Antibody Fv design against a heavy-metal-associated domain

The target was a heavy-metal-associated domain-containing protein from the Parcubacteria group.

Target sequence: MPSKSMATSTFKVLHLDCQSCAMVMEGICEDTAGVTKAEVNSGKRIIVVEHEESVTPTALKQALDAEGYPVEVLTTPL

Starting Fv, with heavy (HC) and light (LC) chains each numbered sequentially: VH: EVQLVESGGGLVKPGGSLKLSCTASGFNVYDRNLSWVRQTPEKRLEWVAFIKKDSGEKYYPDTVKGRFTISRDNAENTLYLQMSSLKSEDTAIYYCARDEHHFLKYWGLGTTLTVSS VL: DIQMTQSPSSLSASLGGRVTITCKASQDIDLRLAWYQHKPGKGPRLLIHYAAISLPGIPSRFSGSGSGRDYSFSISNLEPEDVATYYCLQRYTGMSFGAGTKLELK

Predicted structure:
Amino acid sequence: MPSKSMATSTFKVLHLDCQSCAMVMEGICEDTAGVTKAEVNSGKRIIVVEHEESVTPTALKQALDAEGYPVEVLTTPL
Amino acid sequence: EVQLVESGGGLVKPGGSLKLSCTASGFNVYDRNLSWVRQTPEKRLEWVAFIKKDSGEKYYPDTVKGRFTISRDNAENTLYLQMSSLKSEDTAIYYCARDEHHFLKYWGLGTTLTVSS
Amino acid sequence: DIQMTQSPSSLSASLGGRVTITCKASQDIDLRLAWYQHKPGKGPRLLIHYAAISLPGIPSRFSGSGSGRDYSFSISNLEPEDVATYYCLQRYTGMSFGAGTKLELK
Repeated sequence: MPSKSMATSTFKVLHLDCQSCAMVMEGICEDTAGVTKAEVNSGKRIIVVEHEESVTPTALKQALDAEGYPVEVLTTPL
Repeated sequence: EVQLVESGGGLVKPGGSLKLSCTASGFNVYDRNLSWVRQTPEKRLEWVAFIKKDSGEKYYPDTVKGRFTISRDNAENTLYLQMSSLKSEDTAIYYCARDEHHFLKYWGLGTTLTVSS
Repeated sequence: DIQMTQSPSSLSASLGGRVTITCKASQDIDLRLAWYQHKPGKGPRLLIHYAAISLPGIPSRFSGSGSGRDYSFSISNLEPEDVATYYCLQRYTGMSFGAGTKLELK
């Protein structure tokens, strides 16, 4: 099988009100073609998204912001 | 605007075959999870086929496995349900539906299959 | 397979009243539950997903709650347009619908 270039993007979740809201955010990200997984870590207030390299962090932020889930793009961990 | 339009329903005898179509607009059929769901005469809703976005991995409940095949065609932007070895229990209104946030948000109006002697 | 036991099968209630419908799952489904309204001649309408989150444009008189195996859906201030059949759906593994609840106004 041809391999695809994969990346991970991390976002700071600015408002995390409930567990159902976290699941909606994961679903929003996973609707995007090329996203394989999104997971909220409530303790760290982040969402981590695994995706094809062609998916940009800006597109994911725009999708989340548009549905009322404001986030900030975080730089890659050291 | 997202739209789904089913077609191809009709009257078929037991043991027969029929292929349903669902033409999509407002999105590409490869980019979203899609399902076929039926409503029986008793007003029960039953999932009968699922195709995953991108990879196209397919899933069926045991009641139709081996008899029904879901597929999609990018050129026609259409979802299909090929049904064979039809039984009277397959009589239903068949809907195609599209996920949003992992739940079926967009539905067609349905197409009716009647399986009767 | 996850079985969804929906209760009651039918309801008759007065205009302006309140009704509650329940769904019990055969195992923990971790909030992966939706509620649908279905009227003849139309596709089902998604009202609530993830147990309690209303979709855009859904009137606030529709609400959902629950966790684990036990989920509830309520309609307050009943209006004539609420006459329909209502279904729950789980999406924890596979897909399973409740048997439906037919709502009529007195």

Every structure and binding outcome here came from computation, and none from experiment.

1. HC p.Arg32His + LC p.Arg32Met + LC p.Tyr50Ile was expected to be a much weaker binder than the starting design, which remained the parent sequence. In the parent, HC Arg32 in CDR-H1 hydrogen-bonded to the backbone of target Asp31, while LC Arg32 in CDR-L1 only grazed target Met23. LC Tyr50 in CDR-L2 lay against target helix residues Ser20, Met23 and Val24. The candidate could not be placed reliably on the target, and the three effects could not be separated.

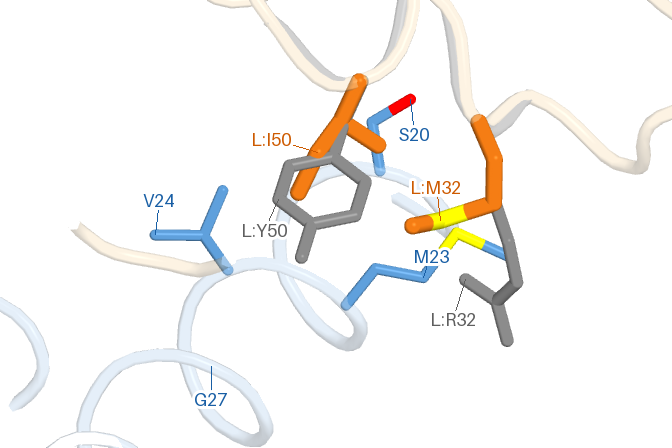
LC p.Tyr50Ile + LC p.Arg32Met overlaid on the parent's pose, with old side chains in gray, new ones in orange, and target Ser20, Met23, Val24 and Gly27 in blue. Dashes in these pictures mark polar contacts in a single prediction; the text counts only contacts that most of the models share.

2. LC p.Tyr50His alone gave a candidate expected to be a far weaker binder, and it was dropped. The tyrosine had covered three target helix residues and hydrogen-bonded through its backbone to target Ser20. No dependable complex emerged with histidine, whose smaller, more polar ring probably suited the nonpolar surface of target Met23 and Val24 less well.

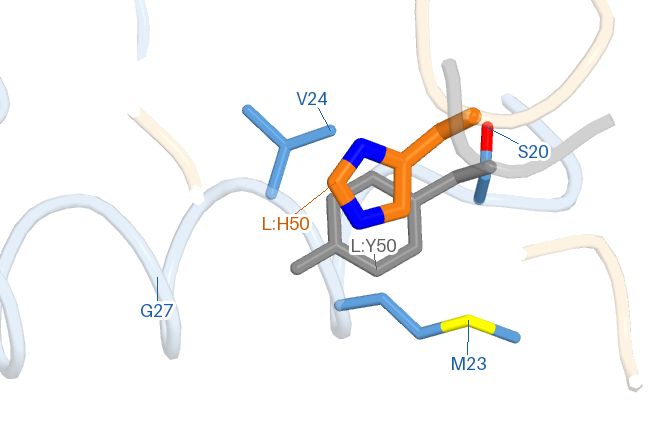
LC p.Tyr50His beside target Ser20, Met23, Val24 and Gly27.

3. With HC p.Lys53Gln, predicted binding was about unchanged, and the parent sequence was kept. The CDR-H2 lysine had hydrogen-bonded to the backbone of target Glu30, Thr32 and Val35, where a helix gave way to a loop. Glutamine merely brushed target Glu30, Asp31 and Thr32. The lysine's bonds apparently added little net benefit, perhaps because water could satisfy the same groups.

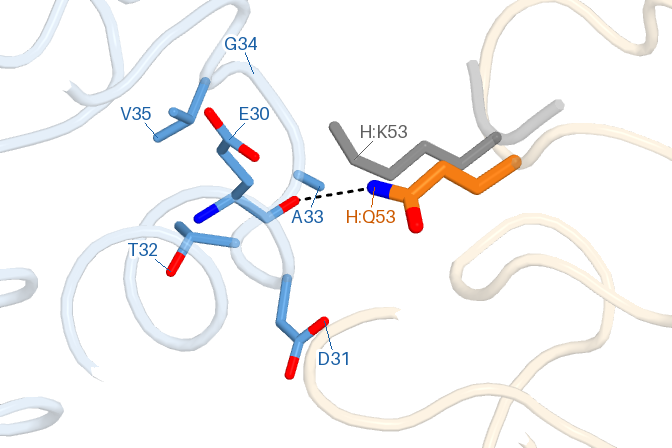
HC p.Lys53Gln beside target residues Glu30 through Val35.

4. HC p.Glu100Arg + LC p.Asp30Lys + LC p.Leu31Tyr was expected to be a much weaker binder and was set aside. In CDR-H3, HC Arg100 turned a like-charge pairing with target Glu67 into a salt bridge. In CDR-L1, however, LC Lys30 gave up the aspartate's hydrogen bond to target Gln19 and scarcely reached target Met23. LC Tyr31 touched target Gln19 and Met23 as leucine had, while LC Tyr50 lost its packing against target Ser20. The light-chain losses may have outweighed the new salt bridge.

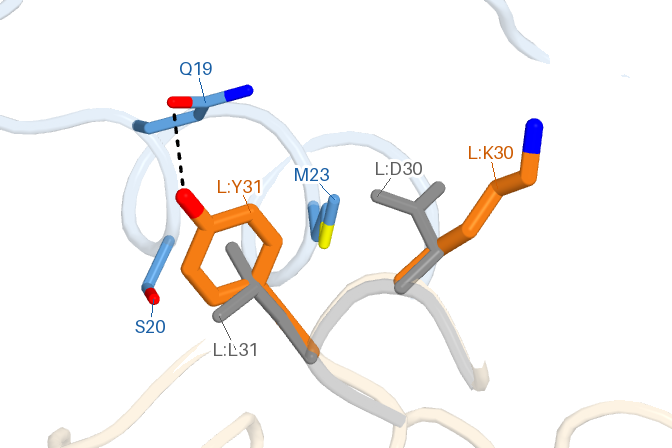
LC p.Leu31Tyr + LC p.Asp30Lys near target Gln19, Ser20 and Met23.

5. For HC p.His101Tyr + LC p.Ala52Ile, the prediction was a far weaker binder, so the parent sequence stood. HC His101 in CDR-H3 had rested on target Gly27 and Ile28 and hydrogen-bonded to target Asp31 and Glu67. LC Ala52 in CDR-L2 had made no consistent contact. Without a trustworthy model of the new complex, the contacts could not explain the drop.

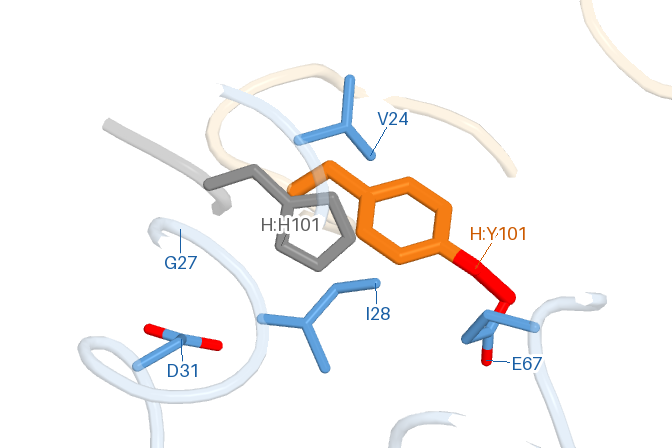
HC p.His101Tyr among target Val24, Gly27, Ile28, Asp31 and Glu67.

6. HC p.Asp31Tyr + HC p.His102Arg + LC p.Ala52Ile was expected to be a stronger binder and became the parent sequence. In CDR-H3, HC His102 had touched and hydrogen-bonded to target Glu30. Arginine lay along target Glu26 and formed salt bridges with both glutamates, a plausible fit of a long, positive side chain to an acidic helix face. LC Ile52 added packing against target Ser20, and HC Tyr31 in CDR-H1 rested on target Ala33 as aspartate had. No single mutation could be credited, though LC Ile52, shared with candidate 5, was evidently acceptable in this setting.

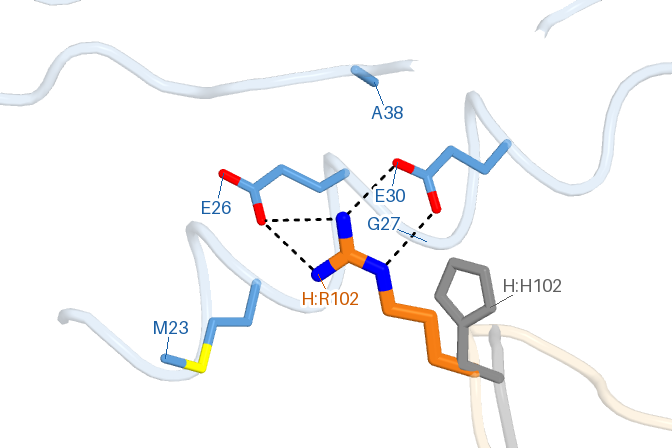
HC p.His102Arg with target Met23, Glu26, Gly27, Glu30 and Ala38.

7. HC p.Asp54Thr produced a much weaker predicted binder and was not retained. In the current parent, this CDR-H2 aspartate only skimmed target Val35, and the threonine candidate had no reliable placement. So slight a contact did not account for the loss, although a β-branched residue might have disturbed the shape of the loop.

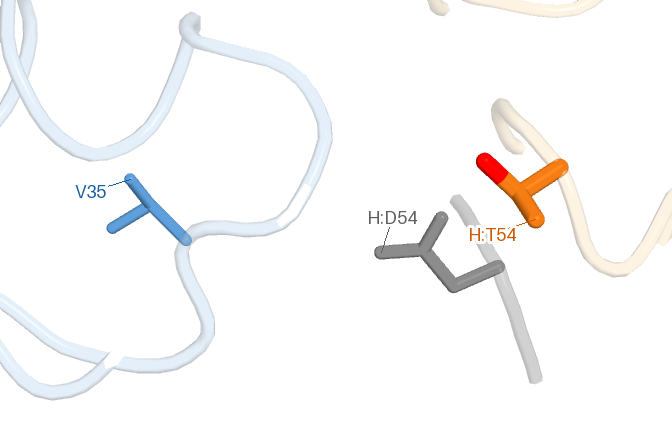
HC p.Asp54Thr near target Val35.

8. The candidate with HC p.Arg32Ala + LC p.Ile52Ala was expected to be a far weaker binder and was discarded. HC Arg32 had leaned on target Asp31 and hydrogen-bonded to its backbone, and LC Ile52 had touched target Ser20. Neither alanine held a steady contact. Shortening these side chains likely removed support on both chains, in unknown proportions.

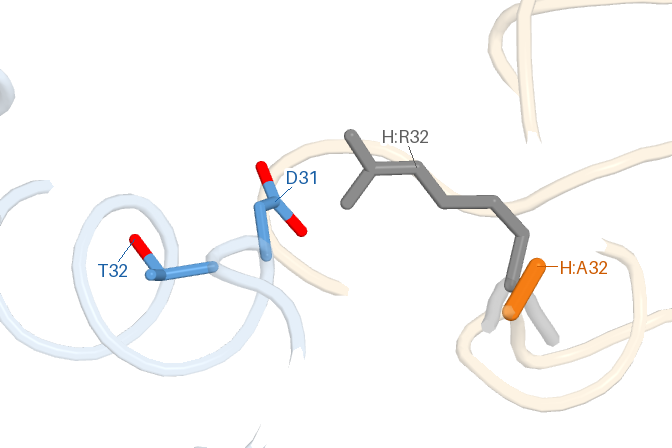
HC p.Arg32Ala beside target Asp31 and Thr32.

9. HC p.Asp54Trp + LC p.Leu31His was modelled as a much weaker binder, leaving the parent sequence in place. HC Asp54 had made marginal contact with target Val35, whereas LC Leu31 had sat against target Gln19 and Met23. The candidate's binding mode was uncertain. Either extra bulk in CDR-H2 or a polar ring beside the target methionine could have been responsible.

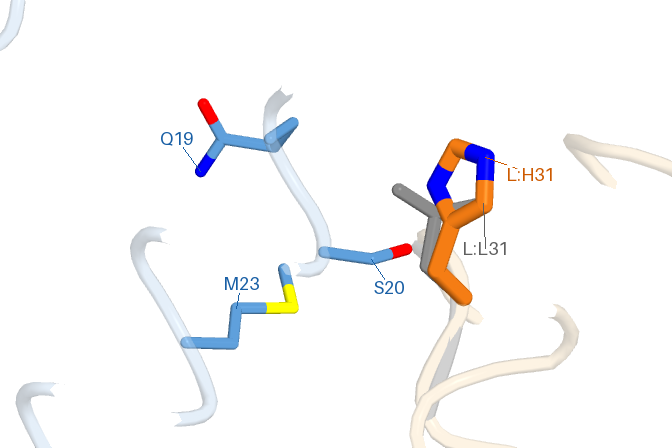
LC p.Leu31His overlaid on the parent's pose, near target Gln19, Ser20 and Met23.

10. With HC p.Tyr31Ile + LC p.His49Asp, a far weaker binder was expected, and neither mutation was kept. HC Tyr31 had covered target Ala33, and the framework residue LC His49 had touched target Val24. No credible complex was obtained. Placing a carboxylate against valine, on an already acidic target, was a plausible cost, but it was not tested separately.

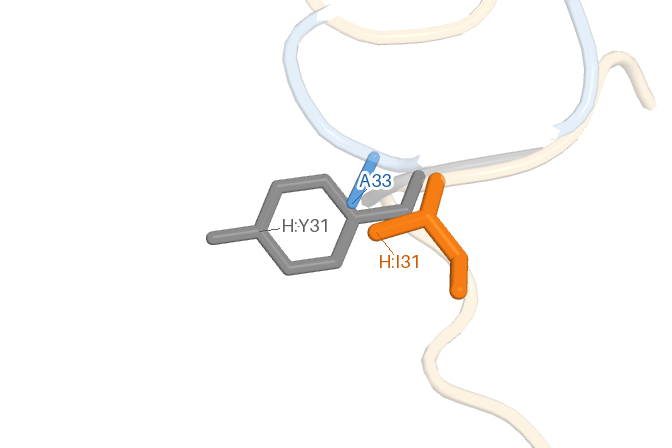
HC p.Tyr31Ile overlaid on the parent's pose, beside target Ala33.

11. LC p.Ile52Tyr was expected to be a weaker binder and was not carried forward. The tyrosine settled against target Gln19 instead of Ser20. Elsewhere, LC His49 lost its packing with target Val24, while HC Lys53 gained a hydrogen bond to the backbone of target Thr32. The larger ring may have shifted the light chain's seating on the helix.

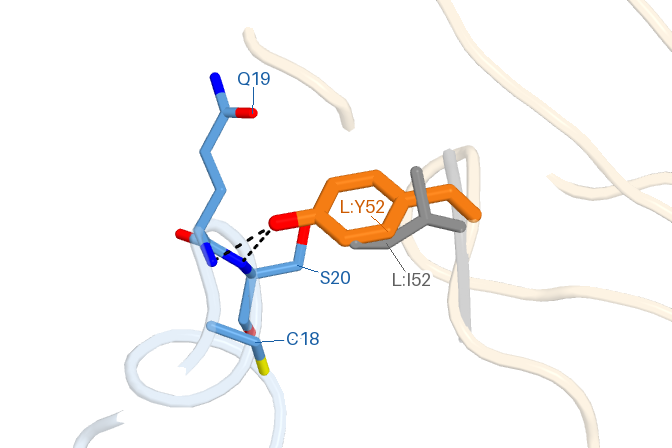
LC p.Ile52Tyr with target Cys18, Gln19 and Ser20.

12. HC p.Arg32Tyr + HC p.Arg102Gly gave a much weaker predicted binder, and the parent sequence stayed. The mutations removed one arginine that bonded to the backbone of target Asp31 and another that paired with target Glu26 and Glu30. The candidate could not be positioned with confidence. Losing two positive charges opposite an acidic surface probably hurt, and glycine may also have loosened CDR-H3.

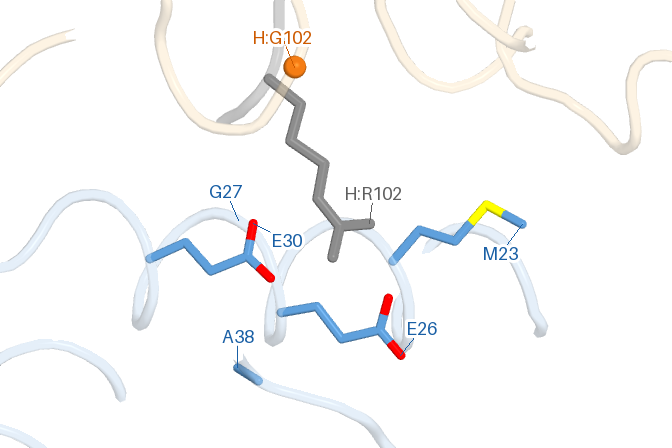
HC p.Arg102Gly overlaid on the parent's pose, with target Met23, Glu26, Gly27, Glu30 and Ala38.

13. With HC p.Asp54Glu, the candidate was expected to be a stronger binder, and it became the parent sequence. Where aspartate had hardly reached target Val35, glutamate lay against target Ala33 and hydrogen-bonded to the backbone of target Gly34. HC Lys53 also gained a bond to the backbone of target Thr32, and a like-charge pairing of HC Glu100 with target Asp31 disappeared. One extra methylene seemed to supply useful reach, despite bringing the carboxylate near target Glu52.

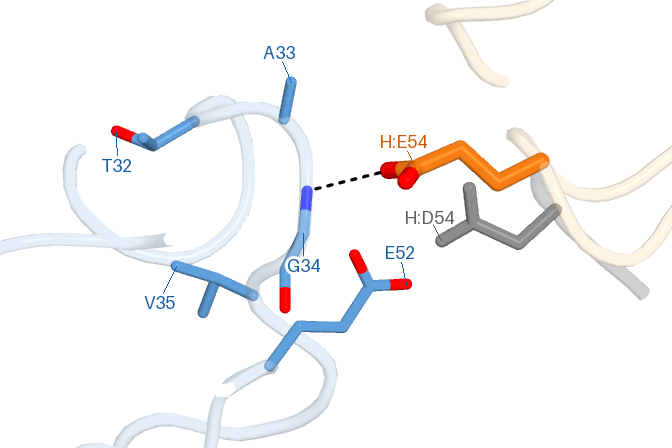
HC p.Asp54Glu with target Thr32, Ala33, Gly34, Val35 and Glu52.

14. HC p.Glu100Lys was expected to be neither a stronger nor a weaker binder and was not adopted. Both side chains made only glancing contact with target Asp31, and neighbouring HC His101 lost its hydrogen bond to target Glu67. Charge at this position may have mattered little, or the lost bond may have cancelled a benefit.

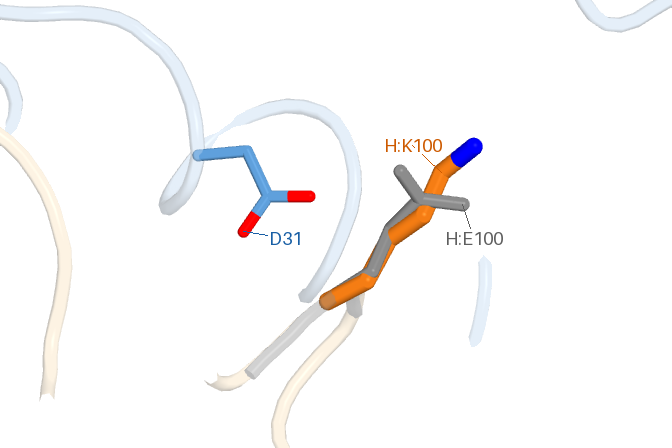
HC p.Glu100Lys near target Asp31.

15. For HC p.Arg102His + LC p.Leu31Gln + LC p.Tyr50Trp, the expectation was a far weaker binder, so the parent sequence was retained. HC Arg102 had engaged target Glu26, Glu30 and the backbone of Ala38. LC Leu31 and LC Tyr50 had together covered target Gln19, Ser20, Met23 and Val24. With no reliable complex to inspect, lost charge, added polarity and an oversized ring all remained possible causes.

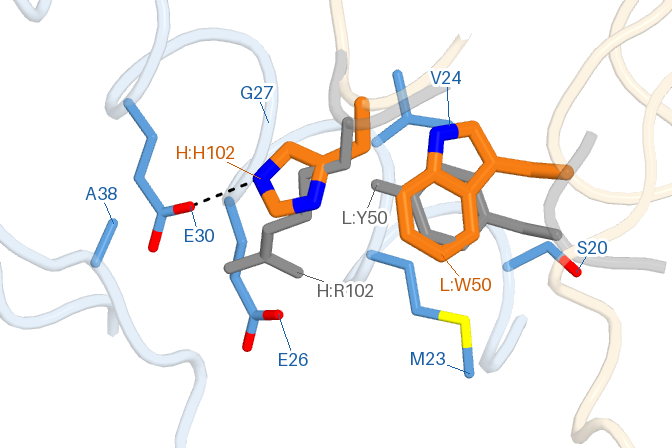
LC p.Tyr50Trp + HC p.Arg102His with target Ser20, Met23, Val24, Glu26, Glu30 and Ala38.

16. HC p.His101Tyr + LC p.His49Met was expected to be a stronger binder and was taken as the parent sequence. HC Tyr101 packed against target Val24, Ile28 and Glu67, where histidine had covered Gly27 and Ile28. It kept the hydrogen bond to target Glu67 and the one from its own backbone to target Asp31, but lost the side-chain bond to that aspartate. LC Met49 preserved the contact with target Val24, so the pair may have enclosed that valine in a more nonpolar pocket. The contrast with candidate 5 suggested that the effect of HC Tyr101 depended on the surrounding sequence.

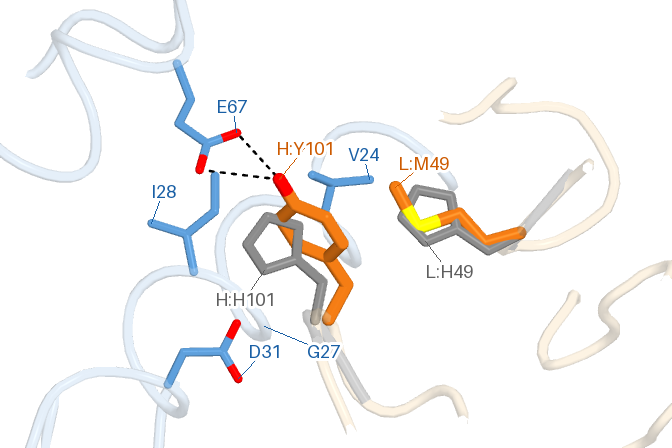
HC p.His101Tyr + LC p.His49Met among target Val24, Gly27, Ile28, Asp31 and Glu67.

17. HC p.Glu54Leu + HC p.Tyr101His yielded a much weaker predicted binder and was dropped. HC Leu54 touched target Gly34 but lacked glutamate's hydrogen bond and its packing on target Ala33. HC His101 held on to target Ile28 and Asp31 but lost Val24 and Glu67. HC Arg32 regained its bond to the backbone of target Asp31, and the like charge of HC Glu100 again approached that residue. Losses at either mutated site could have driven the result.

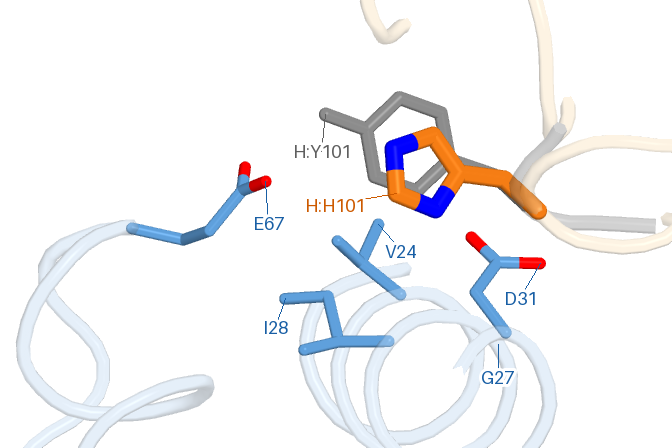
HC p.Tyr101His among target Val24, Gly27, Ile28, Asp31 and Glu67.

Candidate 16 was the best overall. Its interface was modelled with confidence, and it was expected to be a much stronger binder than the starting design. It carried HC p.Asp31Tyr + HC p.Asp54Glu + HC p.His101Tyr + HC p.His102Arg + LC p.His49Met + LC p.Ala52Ile.

Final sequence: VH: EVQLVESGGGLVKPGGSLKLSCTASGFNVYYRNLSWVRQTPEKRLEWVAFIKKESGEKYYPDTVKGRFTISRDNAENTLYLQMSSLKSEDTAIYYCARDEYRFLKYWGLGTTLTVSS VL: DIQMTQSPSSLSASLGGRVTITCKASQDIDLRLAWYQHKPGKGPRLLIMYAIISLPGIPSRFSGSGSGRDYSFSISNLEPEDVATYYCLQRYTGMSFGAGTKLELK

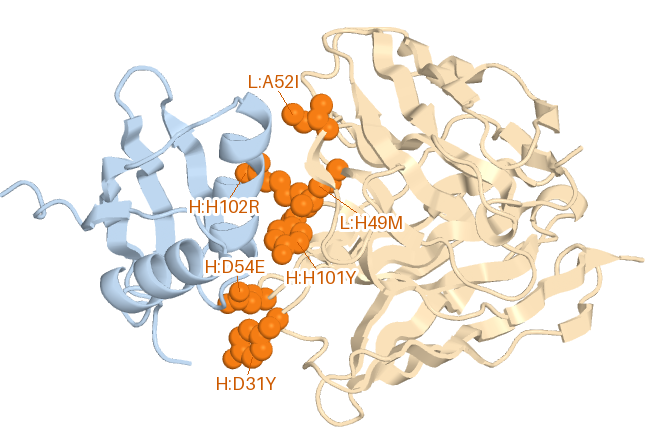
The whole final complex, with the target in pale blue, the binder in pale orange and the side chains that differed from the start as orange spheres.

The predictions favored a largely nonpolar light-chain surface over target Gln19, Ser20, Met23 and Val24, built from LC Tyr50 with LC Leu31, Met49, Ile52 and Ile53. In CDR-H3, they favored a long positive side chain, HC Arg102, facing target Glu26 and Glu30. They also favored a hydrogen-bonding aromatic, HC Tyr101, reaching target Val24, Ile28 and Glu67, at least alongside LC Met49. At the target's Ala33 and Gly34 loop, HC Tyr31 supplied packing, and HC Glu54 supplied a hydrogen-bond acceptor with enough reach, the only gain traced to a single mutation.

Taken singly, histidine at LC 50, tyrosine at LC 52 and threonine at HC 54 were disfavored. So were combinations that removed HC Arg32 or HC Arg102, or that put more polar residues at LC 31 or an acid at LC 49. Positive charge seemed useful only in particular places, since removing it at HC 53 or adding it with lysine at HC 100 left predicted binding about the same.